# Editing a minibinder against a bacterial PIN domain-containing protein

Target sequence: MNKPIILDTSAFISLGNIDDSNYEKARSIGKNIEEKRLNIVVPGEIFTEIINVVGRKIGHKAAILQSEKILKSESFTISETTHQIRMDALEKFTRQPKSVSYTDCIVMAFADEYETKEIFGFDGAFRKNGYVRFGIDKDKTVLPR

Starting binder: NSDNSDFLIFIMMMNAKGFTDDDVAEFFSLGDSEKRAEFIKKKMENMDPEERKKAKKILKELQ

Computed backbone of the complex, before any changes:
């Protein structure tokens, strides 16, 4: 299986809070990704959000160390948001209700770019737009918007 | 594989109070997994009981 999984911030937020209703699922999914050595693509905007969260919750030194670890890691691919991806995300955004962020649309545009439907994230908008929330959605069900 | 374990330790440190920014730096300066495990054990011994429970739960999930 060569298709990557696109990381969304919601997965990281749930992993960072043991009291989050999705914490246990996020931990189980993360373990499965590790055990199967699946590829994770991290959009640049998601990388930035993750480092800012670490800085806020732990501290500046931890944020430096985390950024170094992720940027030097062979397990994560940090992918640049190109102009084409931004335009694709904009097209998706125009068709979404106001509750769906542009960042969610960036994640979906990365999924399209990498020819995968697999997203590590919990937002229902992913399923509604025909993506698979990895480890959550049991079928590859496409739901029209 | 070791990269995922390092990431999960950051998750533990975000969830359980009792780790400082300096503790994170010291943990990663240790190159040996036995020394890292001993460092965590010592920090947990000095935690409030409730925070220690959180740290133990997260560490079990790493195994």
């Amino acid at each position: 299986m060569n298709k990557p999984i696109i990381l969304d911030t919601s997965a990281f937020i749930s992993l960072g809070n043991i009291d989050d209703s999705n914490y246990e699922k996020a931990r189980s999914i993360g373990k499965n990704i590790e055990e199967k050595r699946l590829n994770i693509v991290v959009p640049g905007e998601i990388f930035t959000e993750i480092i800012n969260v670490v800085g806020r919750k732990i501290g500046h030194k931890a944020a430096i160390l985390q950024s170094e670890k992720i940027l030097k890691s062979e397990s994560f691919t940090i992918s640049e948001t190109t102009h084409q991806i931004r335009m694709d995300a904009l097209e998706k955004f125009t068709r979404q209700p106001k509750s769906v962020s542009y960042t969610d649309c960036i994640v979906m545009a990365f999924a399209d770019e990498y020819e995968t439907k697999e997203i590590f994230g919990f937002d229902g908008a992913f399923r509604k737009n025909g993506y698979v929330r990895f480890g959550i959605d049991k079928d590859k069900t496409v739901l029209p918007r | 594989n070791s990269d995922n374990s390092d990431f999960l330790i950051f998750i533990m440190m975000m969830n359980a109070k009792g780790f400082t920014d300096d503790d994170v730096a010291e943990f990663f300066s240790l190159g040996d997994s036995e020394k890292r495990a001993e460092f965590i054990k010592k920090k947990m011994e000095n935690m409030d009981p409730e925070e220690r429970k959180k740290a133990k739960k997260i560490l079990k999930e790493l195994q």

All structures here are computed, and every gain, loss or tie is an estimate rather than a measurement.

## N1H, S5T and F28L

Predicted affinity falls with binder edits N1H, S5T and F28L. Only F28, in helix 2, has a steady contact beforehand, against target K69. Leucine may reach it less well, but the mutant's placement is too uncertain to tell.

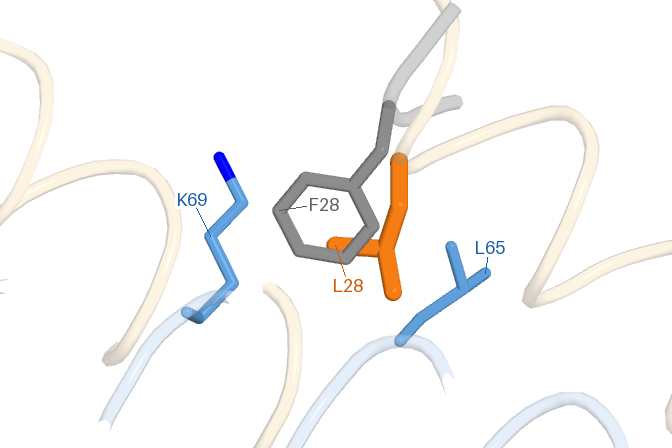
F28L near target L65 and K69, with the old side chain gray, the new one orange and target residues blue. Each close-up shows one of several predicted models, with close polar atoms joined by dashes; a bond that most other predictions lack is treated as absent in the text.

## F7K, F10Y and N15V

This mutant comes out behind in the prediction. Its binding geometry is unresolved, but these helix 1 edits put a charge beside target F12, add a hydroxyl near target A62 and L65, and remove the amide that hydrogen-bonds to the target's L15, N17 and I18 backbone.

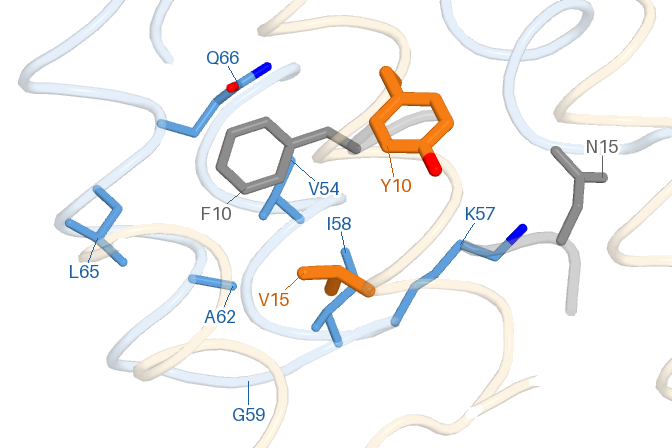
N15V and F10Y, overlaid on the earlier pose, near target K57, I58, A62 and L65.

## F7Y, D21E and K54E

Predicted affinity is lower here, with no reliable model of the complex. Binder D21 originally hydrogen-bonds to the target backbone at K61 and A62, a geometry that longer glutamate may disturb. The other edits alter contacts with target F12 and I18.

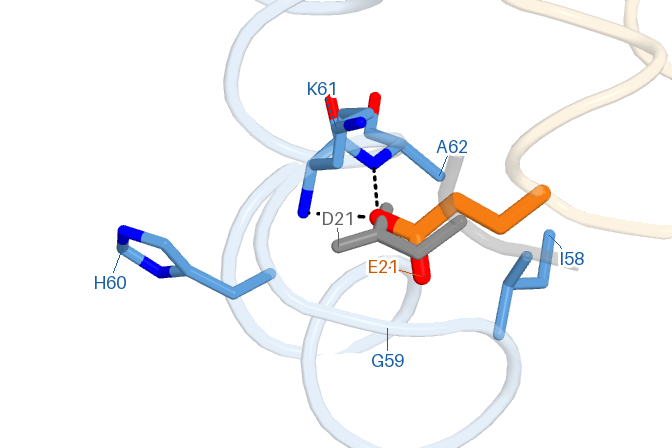
D21E beside target G59, H60, K61 and A62.

## F10Y, R36Q and K54R

The prediction puts this mutant behind the start and cannot place it dependably. Binder R36, in helix 3, has no steady target contact, so suspicion falls on tyrosine's added polarity near target L65 or arginine's fit against target I18.

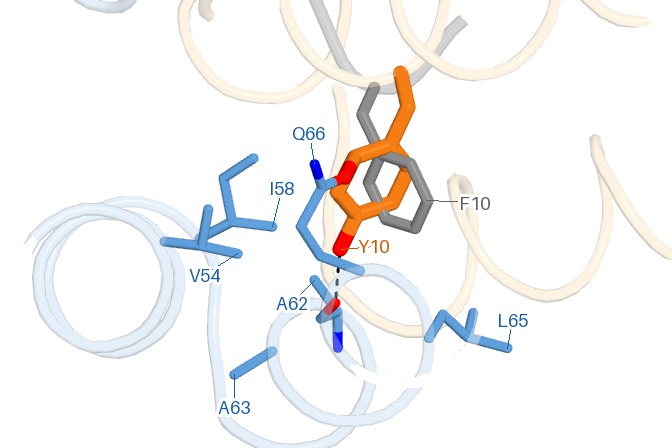
F10Y among target I58, A62, L65 and Q66.

## N4H, F10I and I58N

Predicted affinity is about level, so the start remains the current lead. Isoleucine keeps position 10 hydrophobic, while the other edits change residues touching target E34 and I18. With the pose uncertain, tolerance and offsetting effects are indistinguishable.

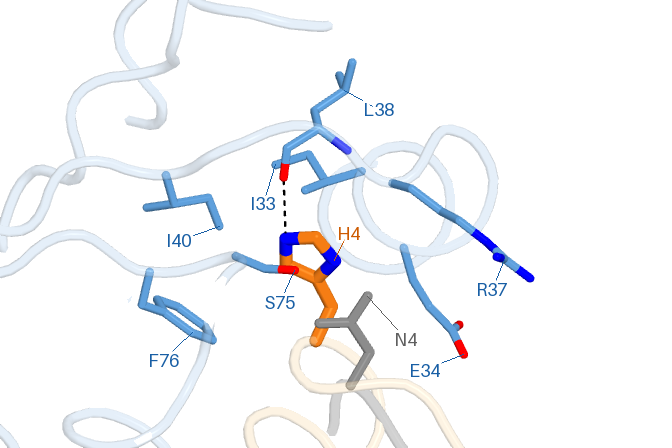
N4H near target I33, E34 and F76.

## N4D, D6W and V24Y

These edits tie with the start in the prediction and are not kept. D6W gives up a salt bridge to target K69, N4D puts an acid near target E34, and V24Y adds bulk by target A62. The unreliable model cannot explain the tie.

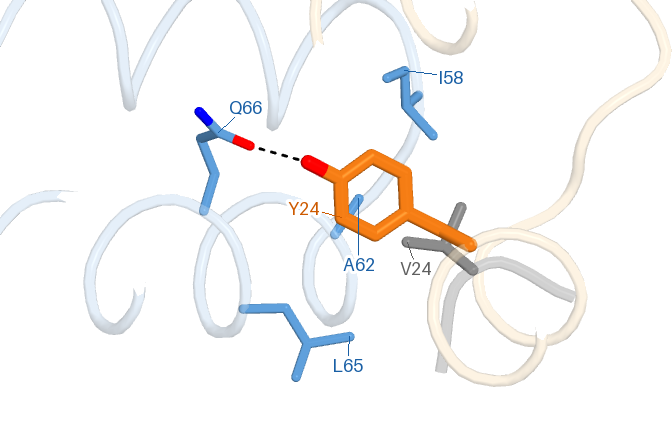
V24Y near target A62, L65 and Q66.

## D22F

With D22F alone, predicted affinity falls. The helix 2 aspartate forms a salt bridge with target K61, which phenylalanine cannot do. Losing that polar partner is a plausible cause, though the new pose is doubtful.

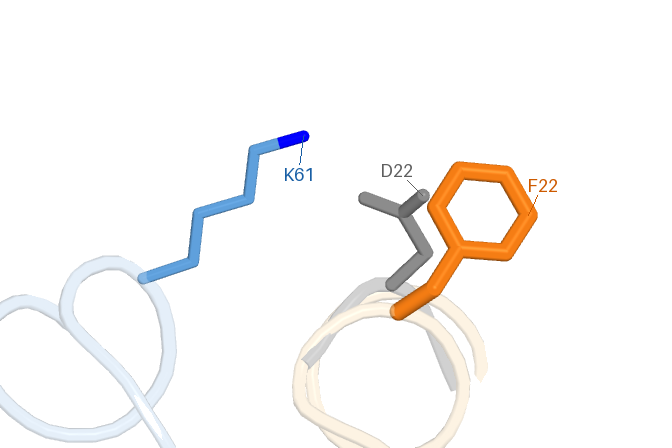
D22F, overlaid on the earlier pose, beside target K61.

## D6W, N15Q and V24L

This combination comes out behind in the prediction, without a trustworthy pose. It removes the salt bridge to target K69 and enlarges the residue against target A62. Glutamine may also overshoot the target backbone that binder N15 hydrogen-bonds to.

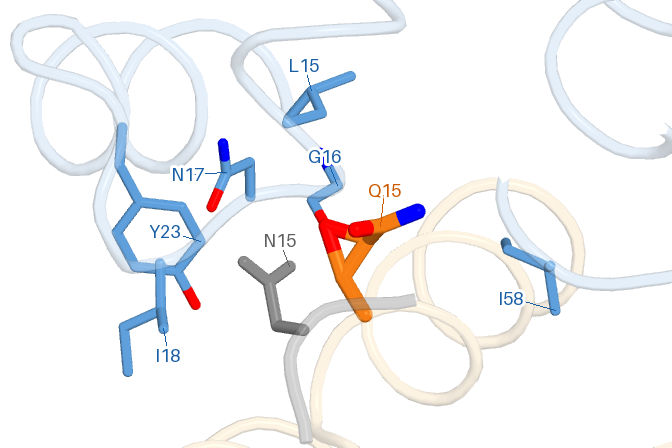
N15Q near target L15, G16, N17 and I18.

## N1Q, F10M and M14L

Predicted affinity is lower for this trio. Binder N1 has no steady contact, whereas F10 lies against target A62, L65 and Q66, and M14 against target F12, K57 and I58. Both replacements there stay hydrophobic, so shape may matter, but the modelled complex is uncertain.

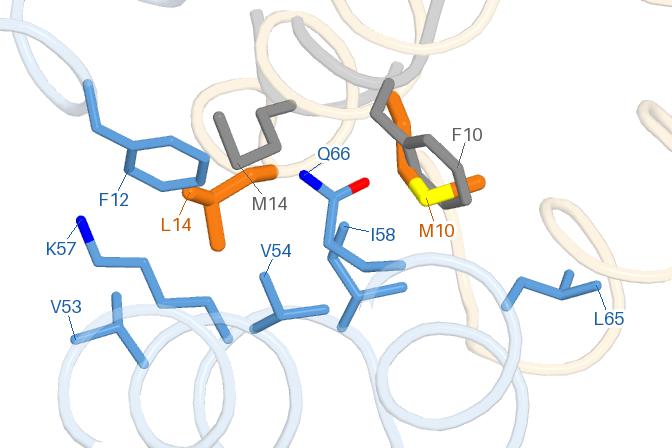
M14L and F10M near target F12, I58 and L65.

## A25V

Predicted affinity rises with A25V, making this mutant the current lead. The helix 2 alanine only grazes target L65, while the larger valine rests against target K61. Binder D3 also reaches target S73, and binder F7 meets target I70 and F76, suggesting that the whole binder seats better.

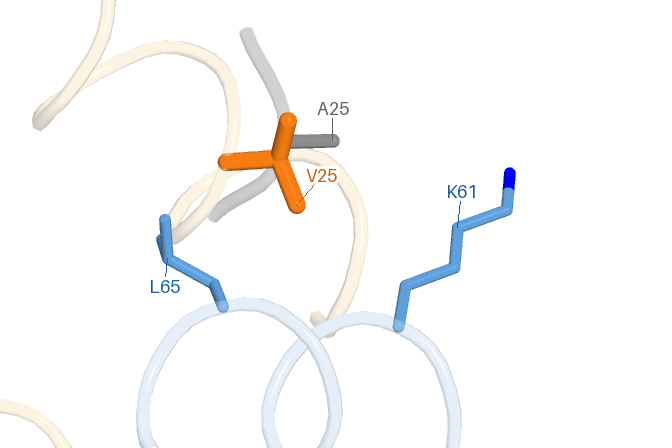
A25V near target K61 and L65.

## F10L, I11A and D21E

Against the new lead, predicted affinity falls. Two hydrophobic side chains shrink, one facing target A62 and L65, the other target F12 and L15, while the backbone-binding aspartate lengthens. No dependable pose shows which matters.

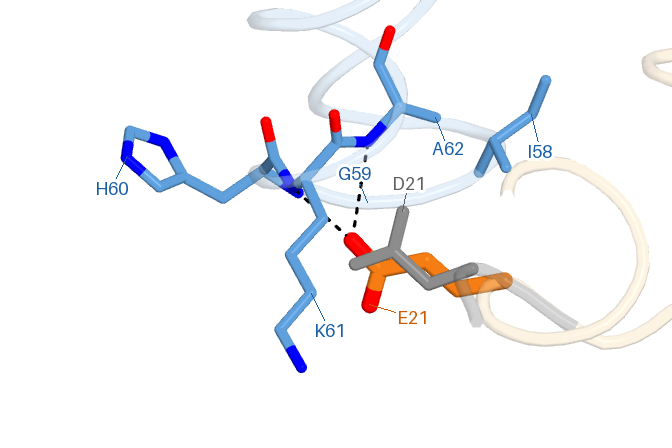
D21E near target G59, K61 and A62.

## N4I, L8R and M14L

Predicted affinity is much higher, and all three helix 1 edits carry forward. Binder I4 keeps asparagine's contact with target E34 and adds G30, S75 and F76. Binder R8 retains target L15 and trades G30 for R27, while binder L14 sits against target V53, K57 and I58. Extra hydrophobic burial at position 4 is a plausible contributor, but no edit is isolated.

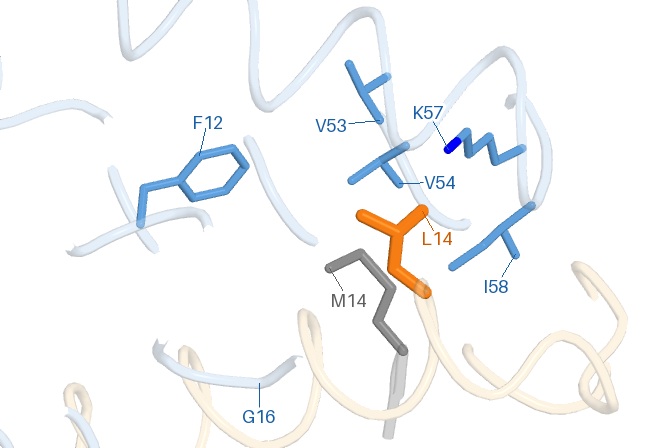
M14L among target F12, V53, V54, K57 and I58.

## F7L, L14M and D22N

This mutant comes out far behind in the prediction. Binder L7 touches target F12 and F76 but loses I70, perhaps filling that hydrophobic pocket less well than a ring. Methionine adds target V54, and asparagine turns the salt bridge with target K61 into a hydrogen bond. Binder I4 also loses target S75.

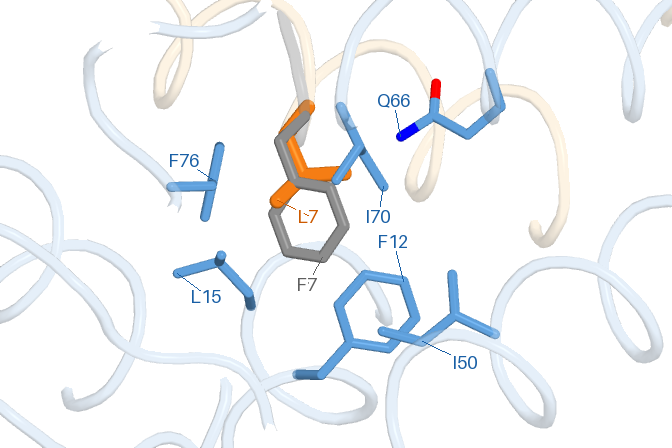
F7L among target F12, I70 and F76.

## D21E, V25T and K57R

Predicted affinity falls sharply. Binder E21 shifts its backbone hydrogen bonds from target K61 and A62 to H60 and K61. The more polar T25 leaves target K61, and binder V24 loses target A62, while R57 keeps lysine's contact with target I18. Helix 2 seems to sit less snugly.

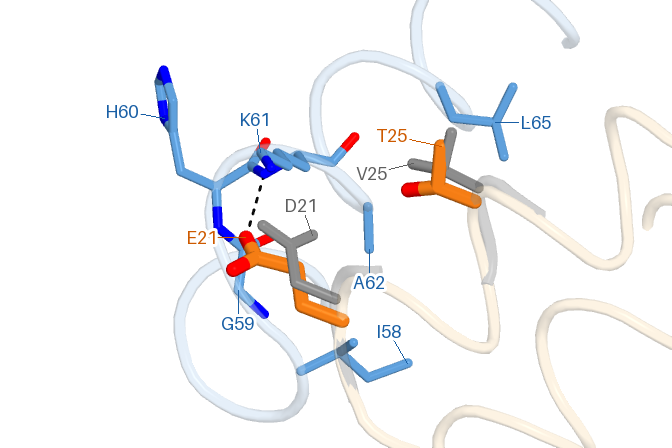
D21E and V25T near target H60, K61, A62 and L65.

## I11A and M12L

The pair comes out ahead in the prediction and joins the current lead. Binder A11 touches target F12 and L15, where isoleucine touched F12 and G16, and binder L12 keeps methionine's contacts with target G16 and Y23. Binder R8 leaves target R27 and forms a salt bridge with E34. A smaller residue 11 may let helix 1 settle into this better charge pairing.

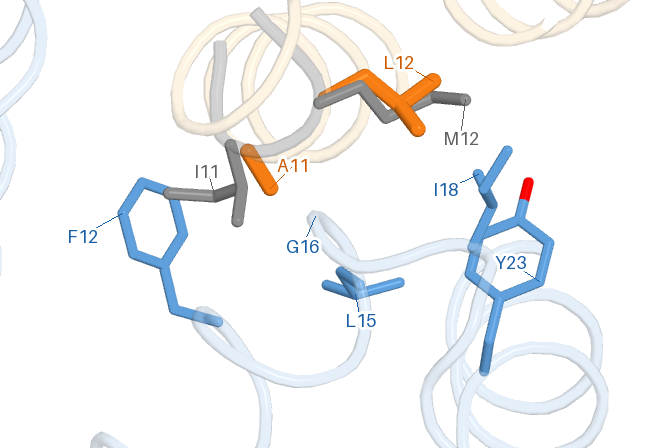
I11A and M12L near target F12, L15, G16 and Y23.

## S5K, D22N and K53R

Predicted affinity rises, and these edits are kept. Binder K5 lies against target E34, which serine only brushes. In helix 4, R53 retains target I18 and adds a salt bridge to target D19. Binder N22 hydrogen-bonds to target K61 in place of the salt bridge. Positive charge near the two target acids may account for the gain.

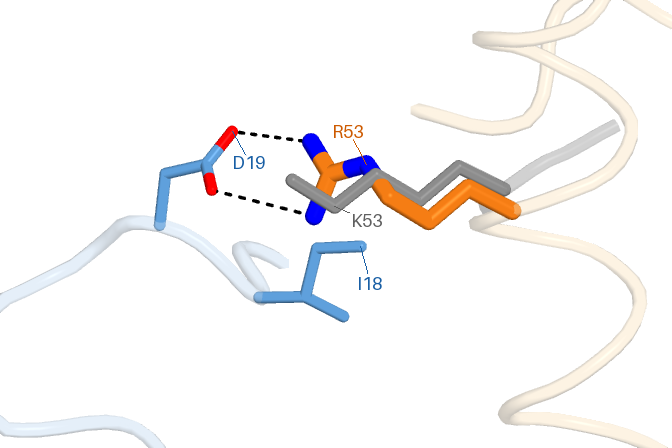
K53R beside target I18 and D19.

## F10H

F10H alone makes predicted affinity much lower. The phenylalanine touches target V54, I58, A62, L65, Q66 and K69, whereas histidine keeps only Q66, now with a hydrogen bond. Binder K54 also loses target I18. One polar bond apparently cannot replace broad nonpolar packing.

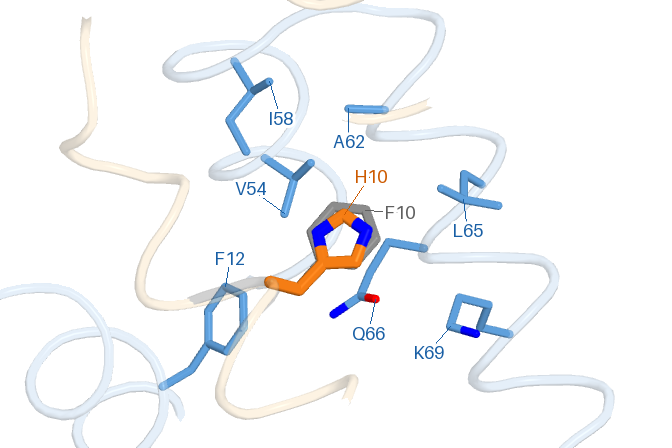
F10H among target V54, I58, A62, L65, Q66 and K69.

## S2R, R8Y and A11L

In the prediction, this mutant falls far behind. S2R loses a hydrogen bond to target E34, and R8Y loses the salt bridge to it, despite new hydrogen bonds to the target's G30 and K31 backbone. Leucine keeps alanine's partners, but binder F7 loses target F12 and L15, and binder I4 loses target F76. The added bulk may lift helix 1.

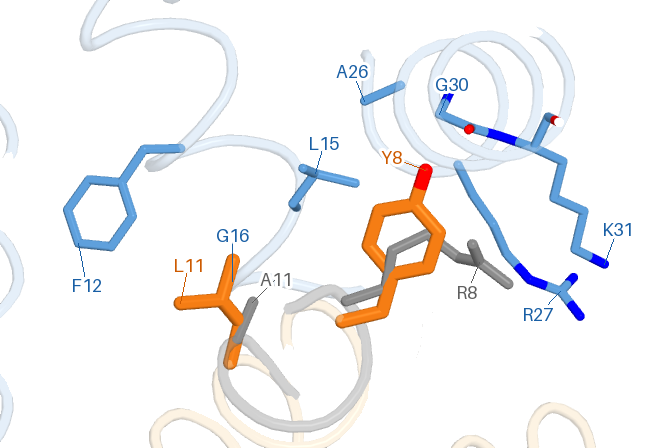
R8Y and A11L near target F12, L15, G30 and K31.

## What this target wants from a binder

The best design carries N4I, S5K, L8R, I11A, M12L, M14L, D22N, A25V and K53R. Its predicted affinity is much higher than the start's, and its interface is modelled with confidence.

Final binder: NSDIKDFRIFALMLNAKGFTDNDVVEFFSLGDSEKRAEFIKKKMENMDPEERRKAKKILKELQ

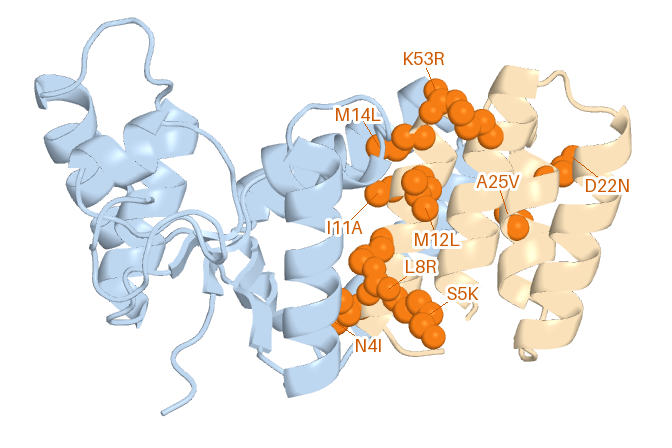
The final complex, with the target pale blue, the binder pale orange and changed side chains as orange spheres.

The predictions favor a hydrophobic face on binder helix 1: I4 against target I33 and F76, F7 among target F12, I50, I70 and F76, F10 between target I58 and L65, and L14 against target V53 and V54. Small alanine suits position 11 in this setting.

In helix 2, they favor valine at 25, short D21 hydrogen-bonding to the target backbone from H60 to A62, and a polar partner for target K61 at 22. Around the edges, binder S2, K5 and R8 meet target E34, while binder D6, R53 and E61 pair with target K69, D19 and R27, respectively.

The clearest things to avoid are histidine at 10 and phenylalanine at 22, each unfavorable alone in the predictions. Replacing F7 or N15, lengthening D21 and stripping away the partners of target E34 also accompany predicted losses, but only alongside other edits, so those warnings are less certain.